A nanobody against an XRE-family HTH regulator from Microbacterium

The most distinctive feature of this site is a single aspartate, set in a short loop between the helices of the target, an XRE-family helix-turn-helix transcriptional regulator. It puts a negative charge beside a largely greasy surface, so a binder has to satisfy both. The binder here is a nanobody. Every structure and every ranking below came from computation; nothing was measured at the bench, and whether any of these designs really binds is unknown.

Target sequence: MTTESENYGERFNAEVAADLRAARSRQRKSFPEIADTTGIPRNTLLRYFNGQRDIPMPAFGRIARALNLPVGETLDAIAQRLEQD
Starting nanobody: QVQLQESGGGLVMTGGSLRLSCAVSGRTSDVASVAWFRQAPGKEREFVSGMSFILGRTYSADSVKDRFTISRDKTKNTVYLQMNSLKPEDTAVYYCAASDSIGLSKIRLPERYNYWGQGTQVTVSS

Structure prediction before any mutation:
């Protein structure tokens, strides 16, 4: 397999992280607040928000709910952005 | 929990075809990707083909990409592996595996996958 699929994975995580960071900024929520709301450890959240770790679907759902992001629409938009390259 | 059950294996002549099925049950909404792996006697488990449900993309090992096709029937919660132009080298136990990770990191590596079926034997004779 080519490096195309590896490139997509790095870009996908980066796009997820960017959307999460933007949502956190709009909602003005601290990482401790998000950790408290989601039950996800602070260090794990930081890795997700920096694009350093793949996110399990249940964790993404909890974070998105805490940040008022629509889960399906957000993932669909990210997938569409990656396909435009 | 997510449970996976493979079926469709068997004995087939070189050049023949088989279709494997992987029925997914349990918390199916947690599953973000499914992949097929295979293991021949005395060899390491190797990636065959996979699918991201999030991106709608499929990925296959170079050795099978022109002969094997992965597909999904969402209404039946079933993933298929259509294997055409089979060769003796394709003889192995085939495993279905699933991951809850929405990303693509390590999509070809067994360690990425949280759930595994028990495997189905495929034997390709001369």
């Amino acid at each position: 397999m080519t490096t195309e699929s590896e490139n997509y994975g790095e870009r996908f995580n980066a796009e997820v992280a960017a959307d999460l960071r933007a949502a956190r900024s709009r909602q003005r929520k601290s990482f401790p607040e998000i950790a408290d709301t989601t039950g996800i450890p602070r260090n794990t959240l930081l890795r997700y928000f920096n694009g350093q770790r793949d996110i399990p679907m249940p964790a993404f759902g909890r974070i998105a709910r805490a940040l008022n992001l629509p889960v399906g629409e957000t993932l669909d938009a990210i997938a569409q952005r990656l396909e435009q390259d | 929990q997510v449970q996976l059950q493979e079926s469709g294996g068997g004995l087939v002549m070189t050049g023949g075809s088989l279709r494997l099925s992987c029925a997914v049950s349990g918390r199916t909404s947690d599953v973000a990707s499914v992949a097929w792996f295979r293991q021949a006697p005395g060899k390491e488990r190797e990636f065959v083909s996979g699918m991201s449900f999030i991106l709608g993309r499929t990925y296959s090992a170079d050795s099978v990409k022109d002969r094997f096709t992965i597909s999904r029937d969402k209404t039946k919660n079933t993933v298929y592996l259509q294997m055409n132009s089979l060769k003796p080298e394709d003889t192995a136990v085939y495993y279905c595996a699933a991951s809850d990770s929405i990303g693509l990191s390590k999509i070809r590596l067994p360690e990425r996958y949280n759930y595994w079926g028990q495997g189905t034997q495929v034997t390709v004779s001369s």

Residues are numbered sequentially along each chain. The aspartate is the target's D54. Next to it in the loop lie I55 and P56, followed by M57 and P58, while F12, F60, L75 and A79 supply the greasy helical surface and Y8 sits toward one edge. In the starting model, the nanobody's third binding loop (CDR3) surrounded D54: R112 formed a salt bridge with it, and S101 and S105 hydrogen-bonded to it. I102 packed against F12, I55, M57 and F60. From CDR2, I54 and L55 covered F12 and its neighbors, and R57 lay against Y8. This design was the first reference.

The first mutant combined S29->T + L104->R. In the reference, S29 in CDR1 only grazed the target's M57, while L104 in CDR3 packed against Y8. The mutant ranked worse, and the reference stayed. The model gave no dependable placement for either new side chain. Arginine's charge may have suited the spot beside Y8 less well than leucine, but the pair cannot be separated.

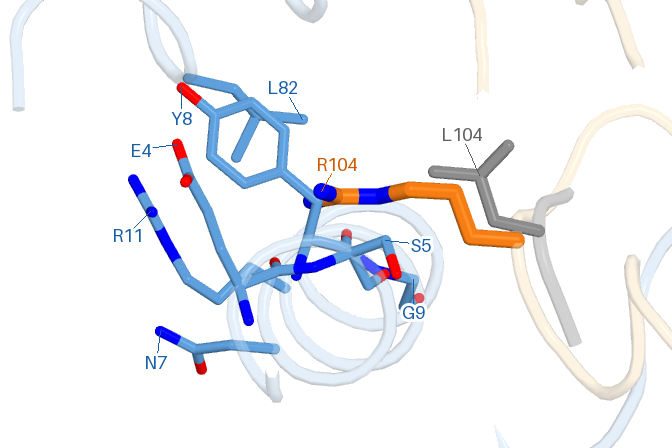
Close-up of the L104->R swap near the target's Y8, G9 and R11, with the old side chain gray, the new one orange and target residues blue; the mutant is laid onto the reference's pose. These views use one predicted model apiece and draw its polar contacts as dashes; the text follows the consensus of the predictions, so the two can differ.

Next came L104->I alone, a subtle swap that kept the side chain greasy and the same size but moved its branch point. The leucine's contact was again with Y8. By the score the mutant was inferior, so L104 was kept. With no trustworthy pose to inspect, the likeliest reading is that the reshaped side chain met Y8 less well.

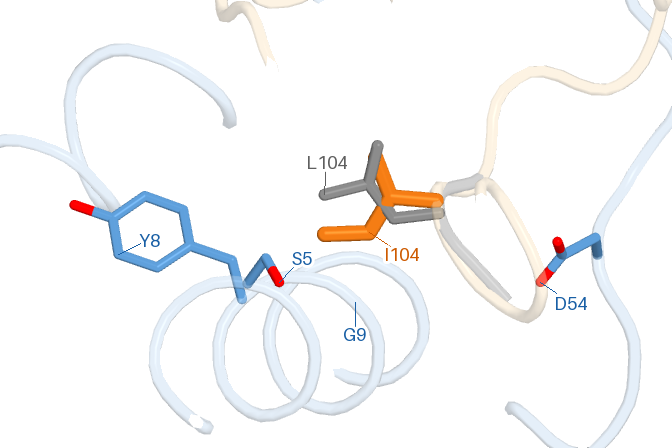
The L104->I swap near the target's Y8, G9 and D54, laid onto the reference's pose.

Another mutant paired I54->L + G103->R. I54 packed on the target's F12, M57 and L75; G103, in CDR3, made only slight contact with F12, N13 and D54. The modelled interface deteriorated, and neither swap was carried forward. New contacts could not be assigned with confidence. A long arginine replacing a glycine may have crowded the loop, though the I54 swap could share the blame.

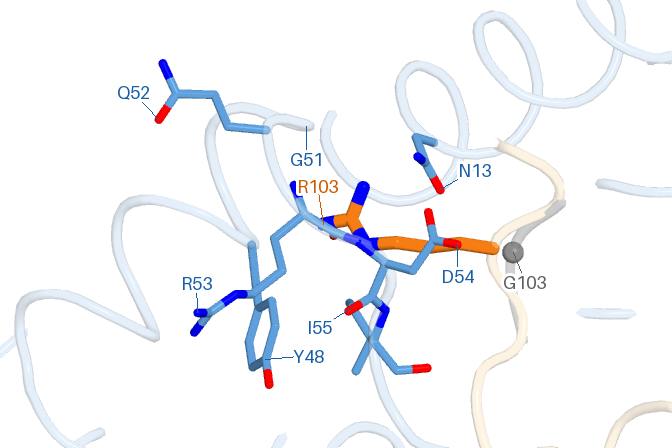
The G103->R swap near the target's N13, R53 and D54, laid onto the reference's pose.

R57->Y + S105->H changed two polar positions. R57 packed on the target's Y8, and S105 hydrogen-bonded to D54 through both its backbone and its side chain. Together the swaps were predicted to be damaging, and the reference was unchanged. The predicted geometry was too uncertain to read. Histidine is much bulkier than serine, which may have disturbed the contacts with D54, but the role of R57->Y remains open.

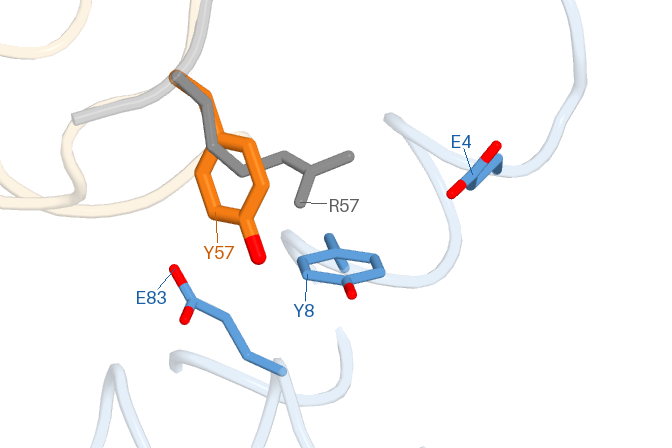
The R57->Y swap near the target's Y8 and E83, laid onto the reference's pose.

R112->K exchanged one positively charged side chain for another at the salt bridge with D54. The mutant was predicted to be tolerated, ranking about level with the reference, which was retained. Lysine kept the salt bridge, as its charge would suggest, while S105 lost its hydrogen bonds to D54 in the model. The contacts do not explain why that loss left the ranking nearly unmoved.

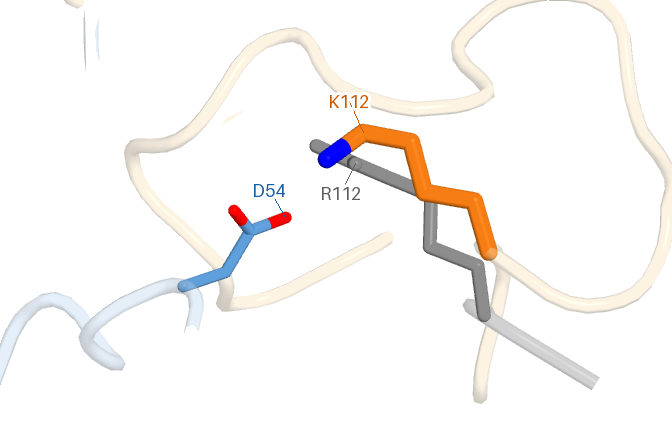
The R112->K swap beside the target's D54.

L55->E + D100->R altered a greasy residue and an acidic one. L55 packed on the target's F12 and A79; D100 packed on P56 and P58 and shared a backbone-to-backbone hydrogen bond with M57. This mutant ranked worse, leaving the reference in place. No settled pose was available. Putting a charged glutamate against F12 and A79 probably cost favorable greasy contact, but the D100 swap could also have contributed.

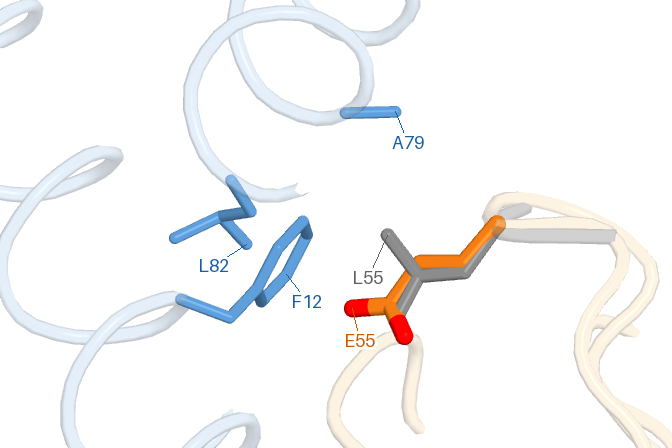
The L55->E swap near the target's F12, A79 and L82, laid onto the reference's pose.

D100->G + L104->I removed one side chain and reshaped another. The old contacts were D100's with P56, P58 and M57, and L104's with Y8. The score placed the mutant below the reference, and both swaps were dropped. The new arrangement was not modelled reliably. L104->I had already ranked worse alone in this same background, so the effect of losing the D100 side chain remains unclear.

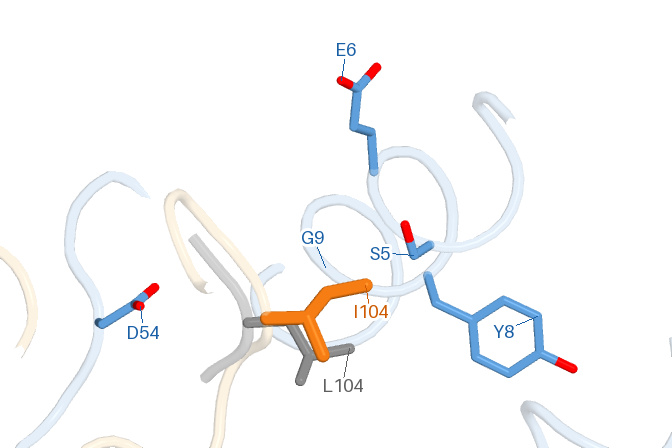
The L104->I swap near the target's Y8, G9 and D54, laid onto the reference's pose.

D100->S tested that position by itself, replacing aspartate with a smaller, uncharged polar residue where it met P56, P58 and M57. The modelled interface deteriorated, so D100 remained. Although the resulting contacts were unresolved, this single swap suggests that the aspartate side chain itself matters, and that merely being small and polar is not enough.

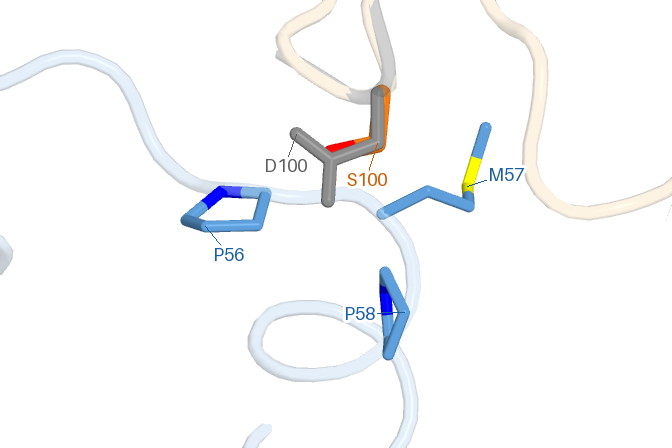
The D100->S swap near the target's P56, M57 and P58, laid onto the reference's pose.

S101->L + R112->K combined a greasy replacement with the lysine seen earlier. S101 hydrogen-bonded to D54, and R112 held its salt bridge to the same residue. The mutant was far superior by the score and became the new reference, carrying L101 and K112. L101 packed on D54 and P56, K112 preserved the salt bridge, and I102 gained contact with V16. L104 lost its packing on Y8, and S105 its backbone hydrogen bond to D54. Since R112->K alone had changed little, the gain probably depends on L101, perhaps through its greasy contact with P56, though L101 was not tried alone.

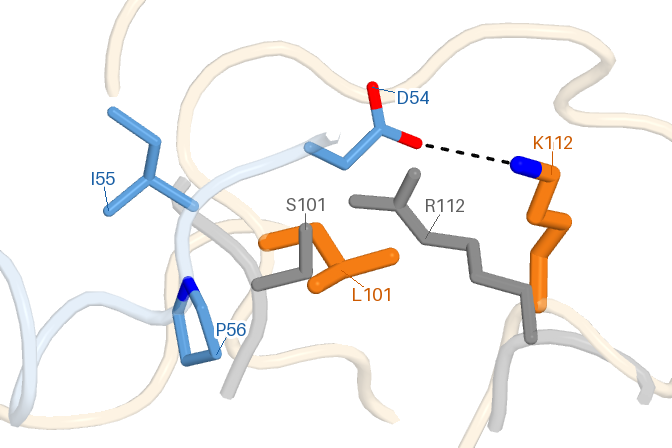
The S101->L and R112->K swaps near the target's D54, I55 and P56.

L104->I was then tried in this new background, where L104 made only light contact with the target's S5 and G9. This time the swap was predicted to be advantageous, and I104 joined the reference. I104 itself made just faint contact with G9 and D54, but S105 now packed on E10 and regained its backbone hydrogen bond to D54. The earlier failures may not have carried over because the packing on Y8 was already gone.

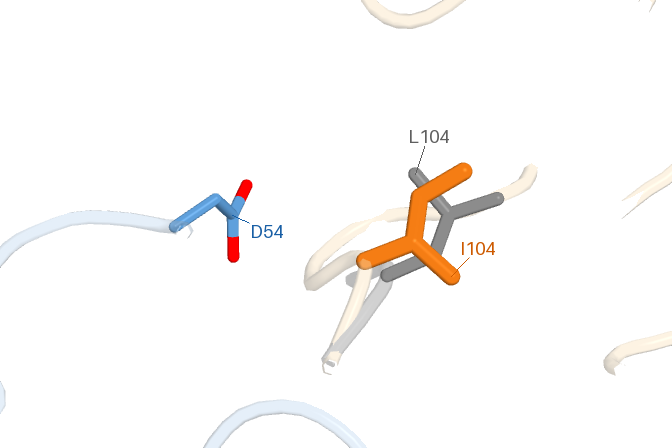
The L104->I swap beside the target's D54.

D30->E + D100->A changed two acidic residues near the prolines. D30, in CDR1, packed on P58; D100 kept its contacts with P56, P58 and M57. The mutant ranked far worse, and the reference was retained. No dependable contacts replaced the old ones. Alanine lacks the polar, charged group of D100, a plausible cause, although lengthening D30 may also have hurt.

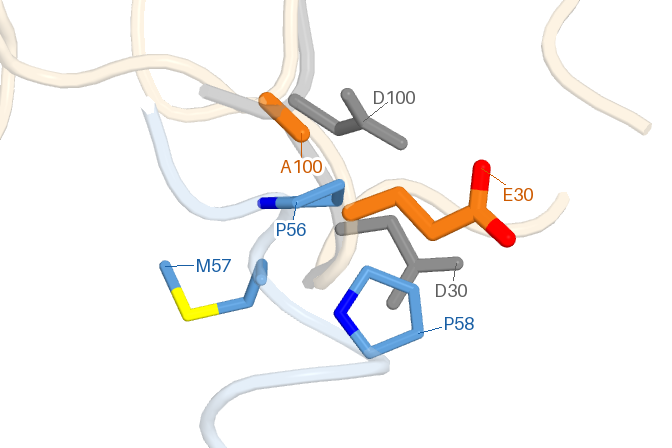
The D30->E and D100->A swaps near the target's P56, M57 and P58, laid onto the reference's pose.

D100->K + L101->D reversed one charge and introduced another. D100 made its usual contacts, and L101 packed on D54 and P56. The predicted interface deteriorated sharply, so neither swap was adopted. The model offered no firm pose. An aspartate at 101 would probably be repelled by the target's own D54, but the change at 100 prevents a clean assignment.

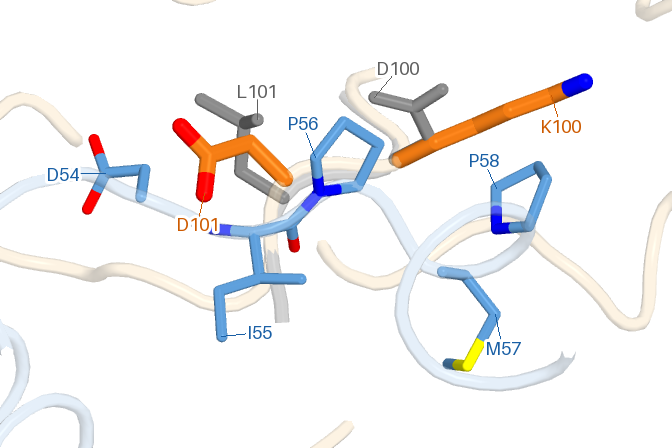
The D100->K and L101->D swaps near the target's D54, P56 and P58, laid onto the reference's pose.

G103->S + S105->Y enlarged two neighboring loop positions. G103 lightly touched G9, F12, N13 and D54, while S105 packed on E10 and hydrogen-bonded to D54 through backbone and side chain. By the score this mutant was far inferior, and the reference held. Its contacts could not be placed reliably. Tyrosine's bulk at 105 may have been hard to fit beside D54, with the smaller change at 103 an unresolved factor.

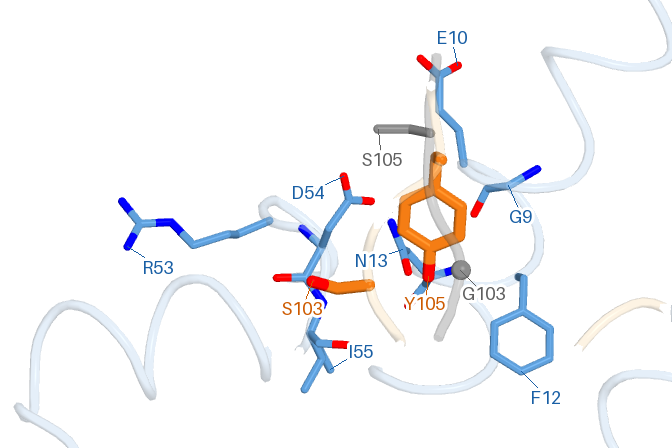
The G103->S and S105->Y swaps near the target's E10, N13 and D54, laid onto the reference's pose.

S105->T + I107->F made a small addition at 105 and an aromatic change at 107. S105 had the contacts just described; I107 had no steady contact with the target. The mutant ranked better, so T105 and F107 entered the reference. T105 kept both kinds of hydrogen bond to D54 and packed on G9 as well as E10 and D54. G103 gained a backbone hydrogen bond to N13, while I102 lost its contact with V16. Threonine's extra methyl group may explain the added packing. F107 still touched nothing steadily, so its share is unknown.

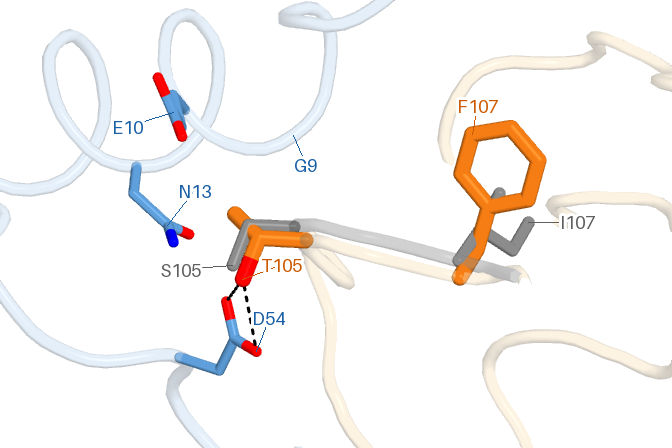
The S105->T and I107->F swaps near the target's G9, E10, N13 and D54.

L101->E + T105->S placed an acid where leucine packed on D54 and P56, and trimmed the threonine that packed on G9, E10 and D54. This was predicted to be severely damaging, and the reference stayed as it was. No new contacts could be trusted. Repulsion between E101 and the target's D54 is a likely contributor, but the cost of returning to serine cannot be separated from it.

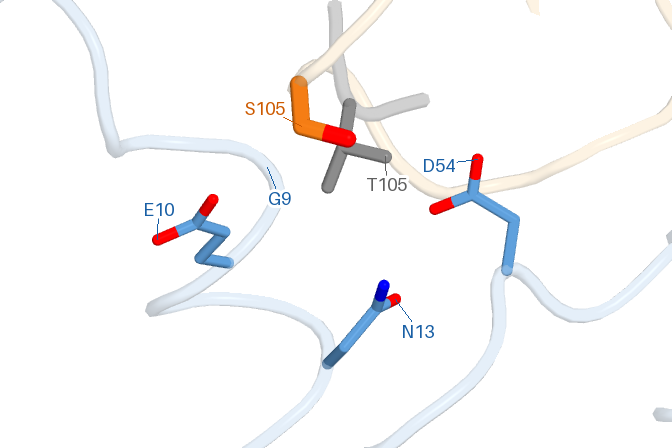
The T105->S swap near the target's G9, E10, N13 and D54, laid onto the reference's pose.

I102->W tested the greasy center alone. I102 packed on F12, I55, M57 and F60 and shared a backbone-to-backbone hydrogen bond with I55. The mutant ranked far worse, and I102 was kept. The model did not define a secure position for the tryptophan. Both residues are greasy, so size is the likelier problem: the larger ring system probably does not fit the space isoleucine fills.

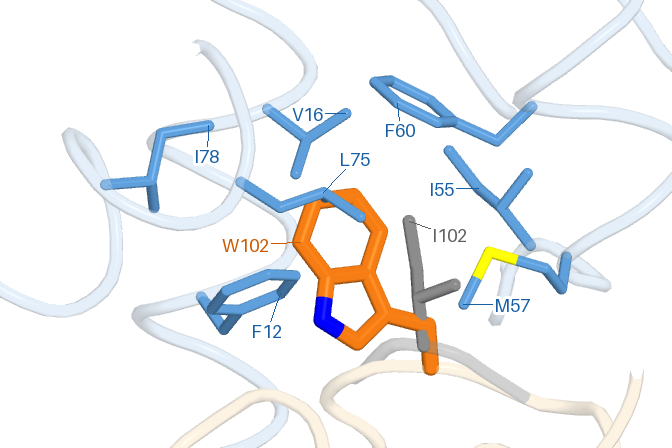
The I102->W swap near the target's F12, I55, M57 and F60, laid onto the reference's pose.

Y59->T + D100->P joined a CDR2 change to another test of D100. Y59 only brushed the target's Y8, whereas D100 still contacted P56, P58 and M57. The modelled interface was far inferior, and both swaps were rejected. No pose was dependable enough to interpret. Proline removes aspartate's charge and restricts the backbone, either of which could matter, but Y59->T was not tested separately.

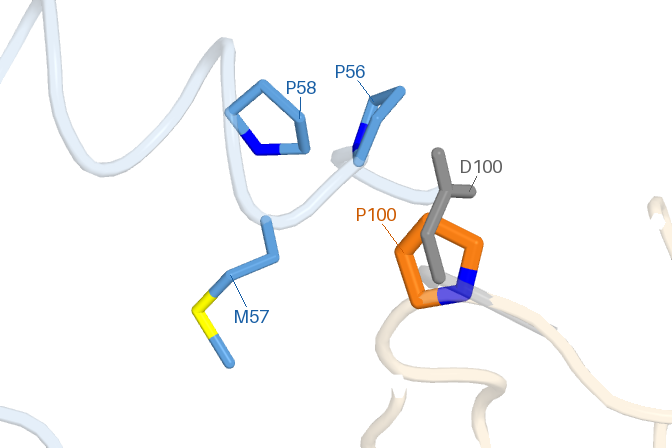
The D100->P swap near the target's P56, M57 and P58, laid onto the reference's pose.

The overall best design was therefore the reference that emerged from S105->T + I107->F. Relative to the start it carries S101->L, L104->I, S105->T, I107->F and R112->K, and it was predicted to be far superior.

Final nanobody: QVQLQESGGGLVMTGGSLRLSCAVSGRTSDVASVAWFRQAPGKEREFVSGMSFILGRTYSADSVKDRFTISRDKTKNTVYLQMNSLKPEDTAVYYCAASDLIGITKFRLPEKYNYWGQGTQVTVSS

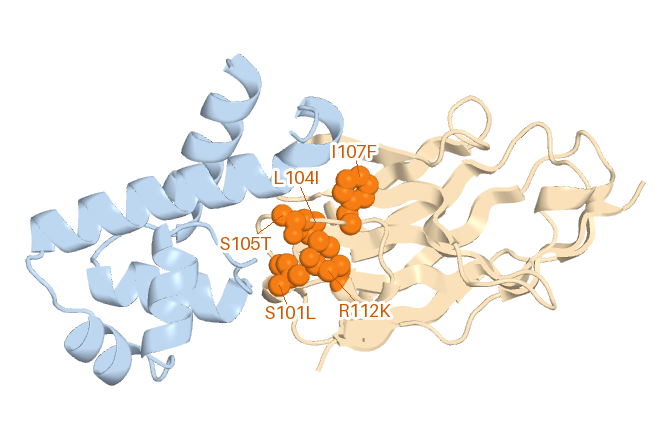
The whole final complex, with the target pale blue, the nanobody pale orange and the side chains that differ from the start shown as orange spheres.

What the predictions favor is a CDR3 that answers both the charge of D54 and the greasy surface around it. Position 112 needs a positive side chain: arginine and lysine both formed the salt bridge. Position 105 favors a small hydroxyl-bearing residue, with threonine the better-supported choice, though it arrived alongside F107. Histidine and tyrosine there belonged to losing pairs.

At 101, leucine accompanied the largest gain, while aspartate and glutamate appeared in mutants that ranked far worse; a second acid facing D54 is best avoided. Position 102 calls for a compact greasy residue such as isoleucine, not tryptophan. D100, beside P56, M57 and P58, should stay: every replacement ranked worse, although only serine was tested alone. G103 is also best left small, since arginine and serine both fared poorly, each in a pair.

In CDR2, keeping I54 and L55 greasy against F12, and R57 against Y8, is the cautious choice, because their replacements were tried only in combinations. Position 104 carries the broadest lesson: isoleucine was predicted to be harmful in one background and helpful in another, so a swap's value depends on the contacts already around it.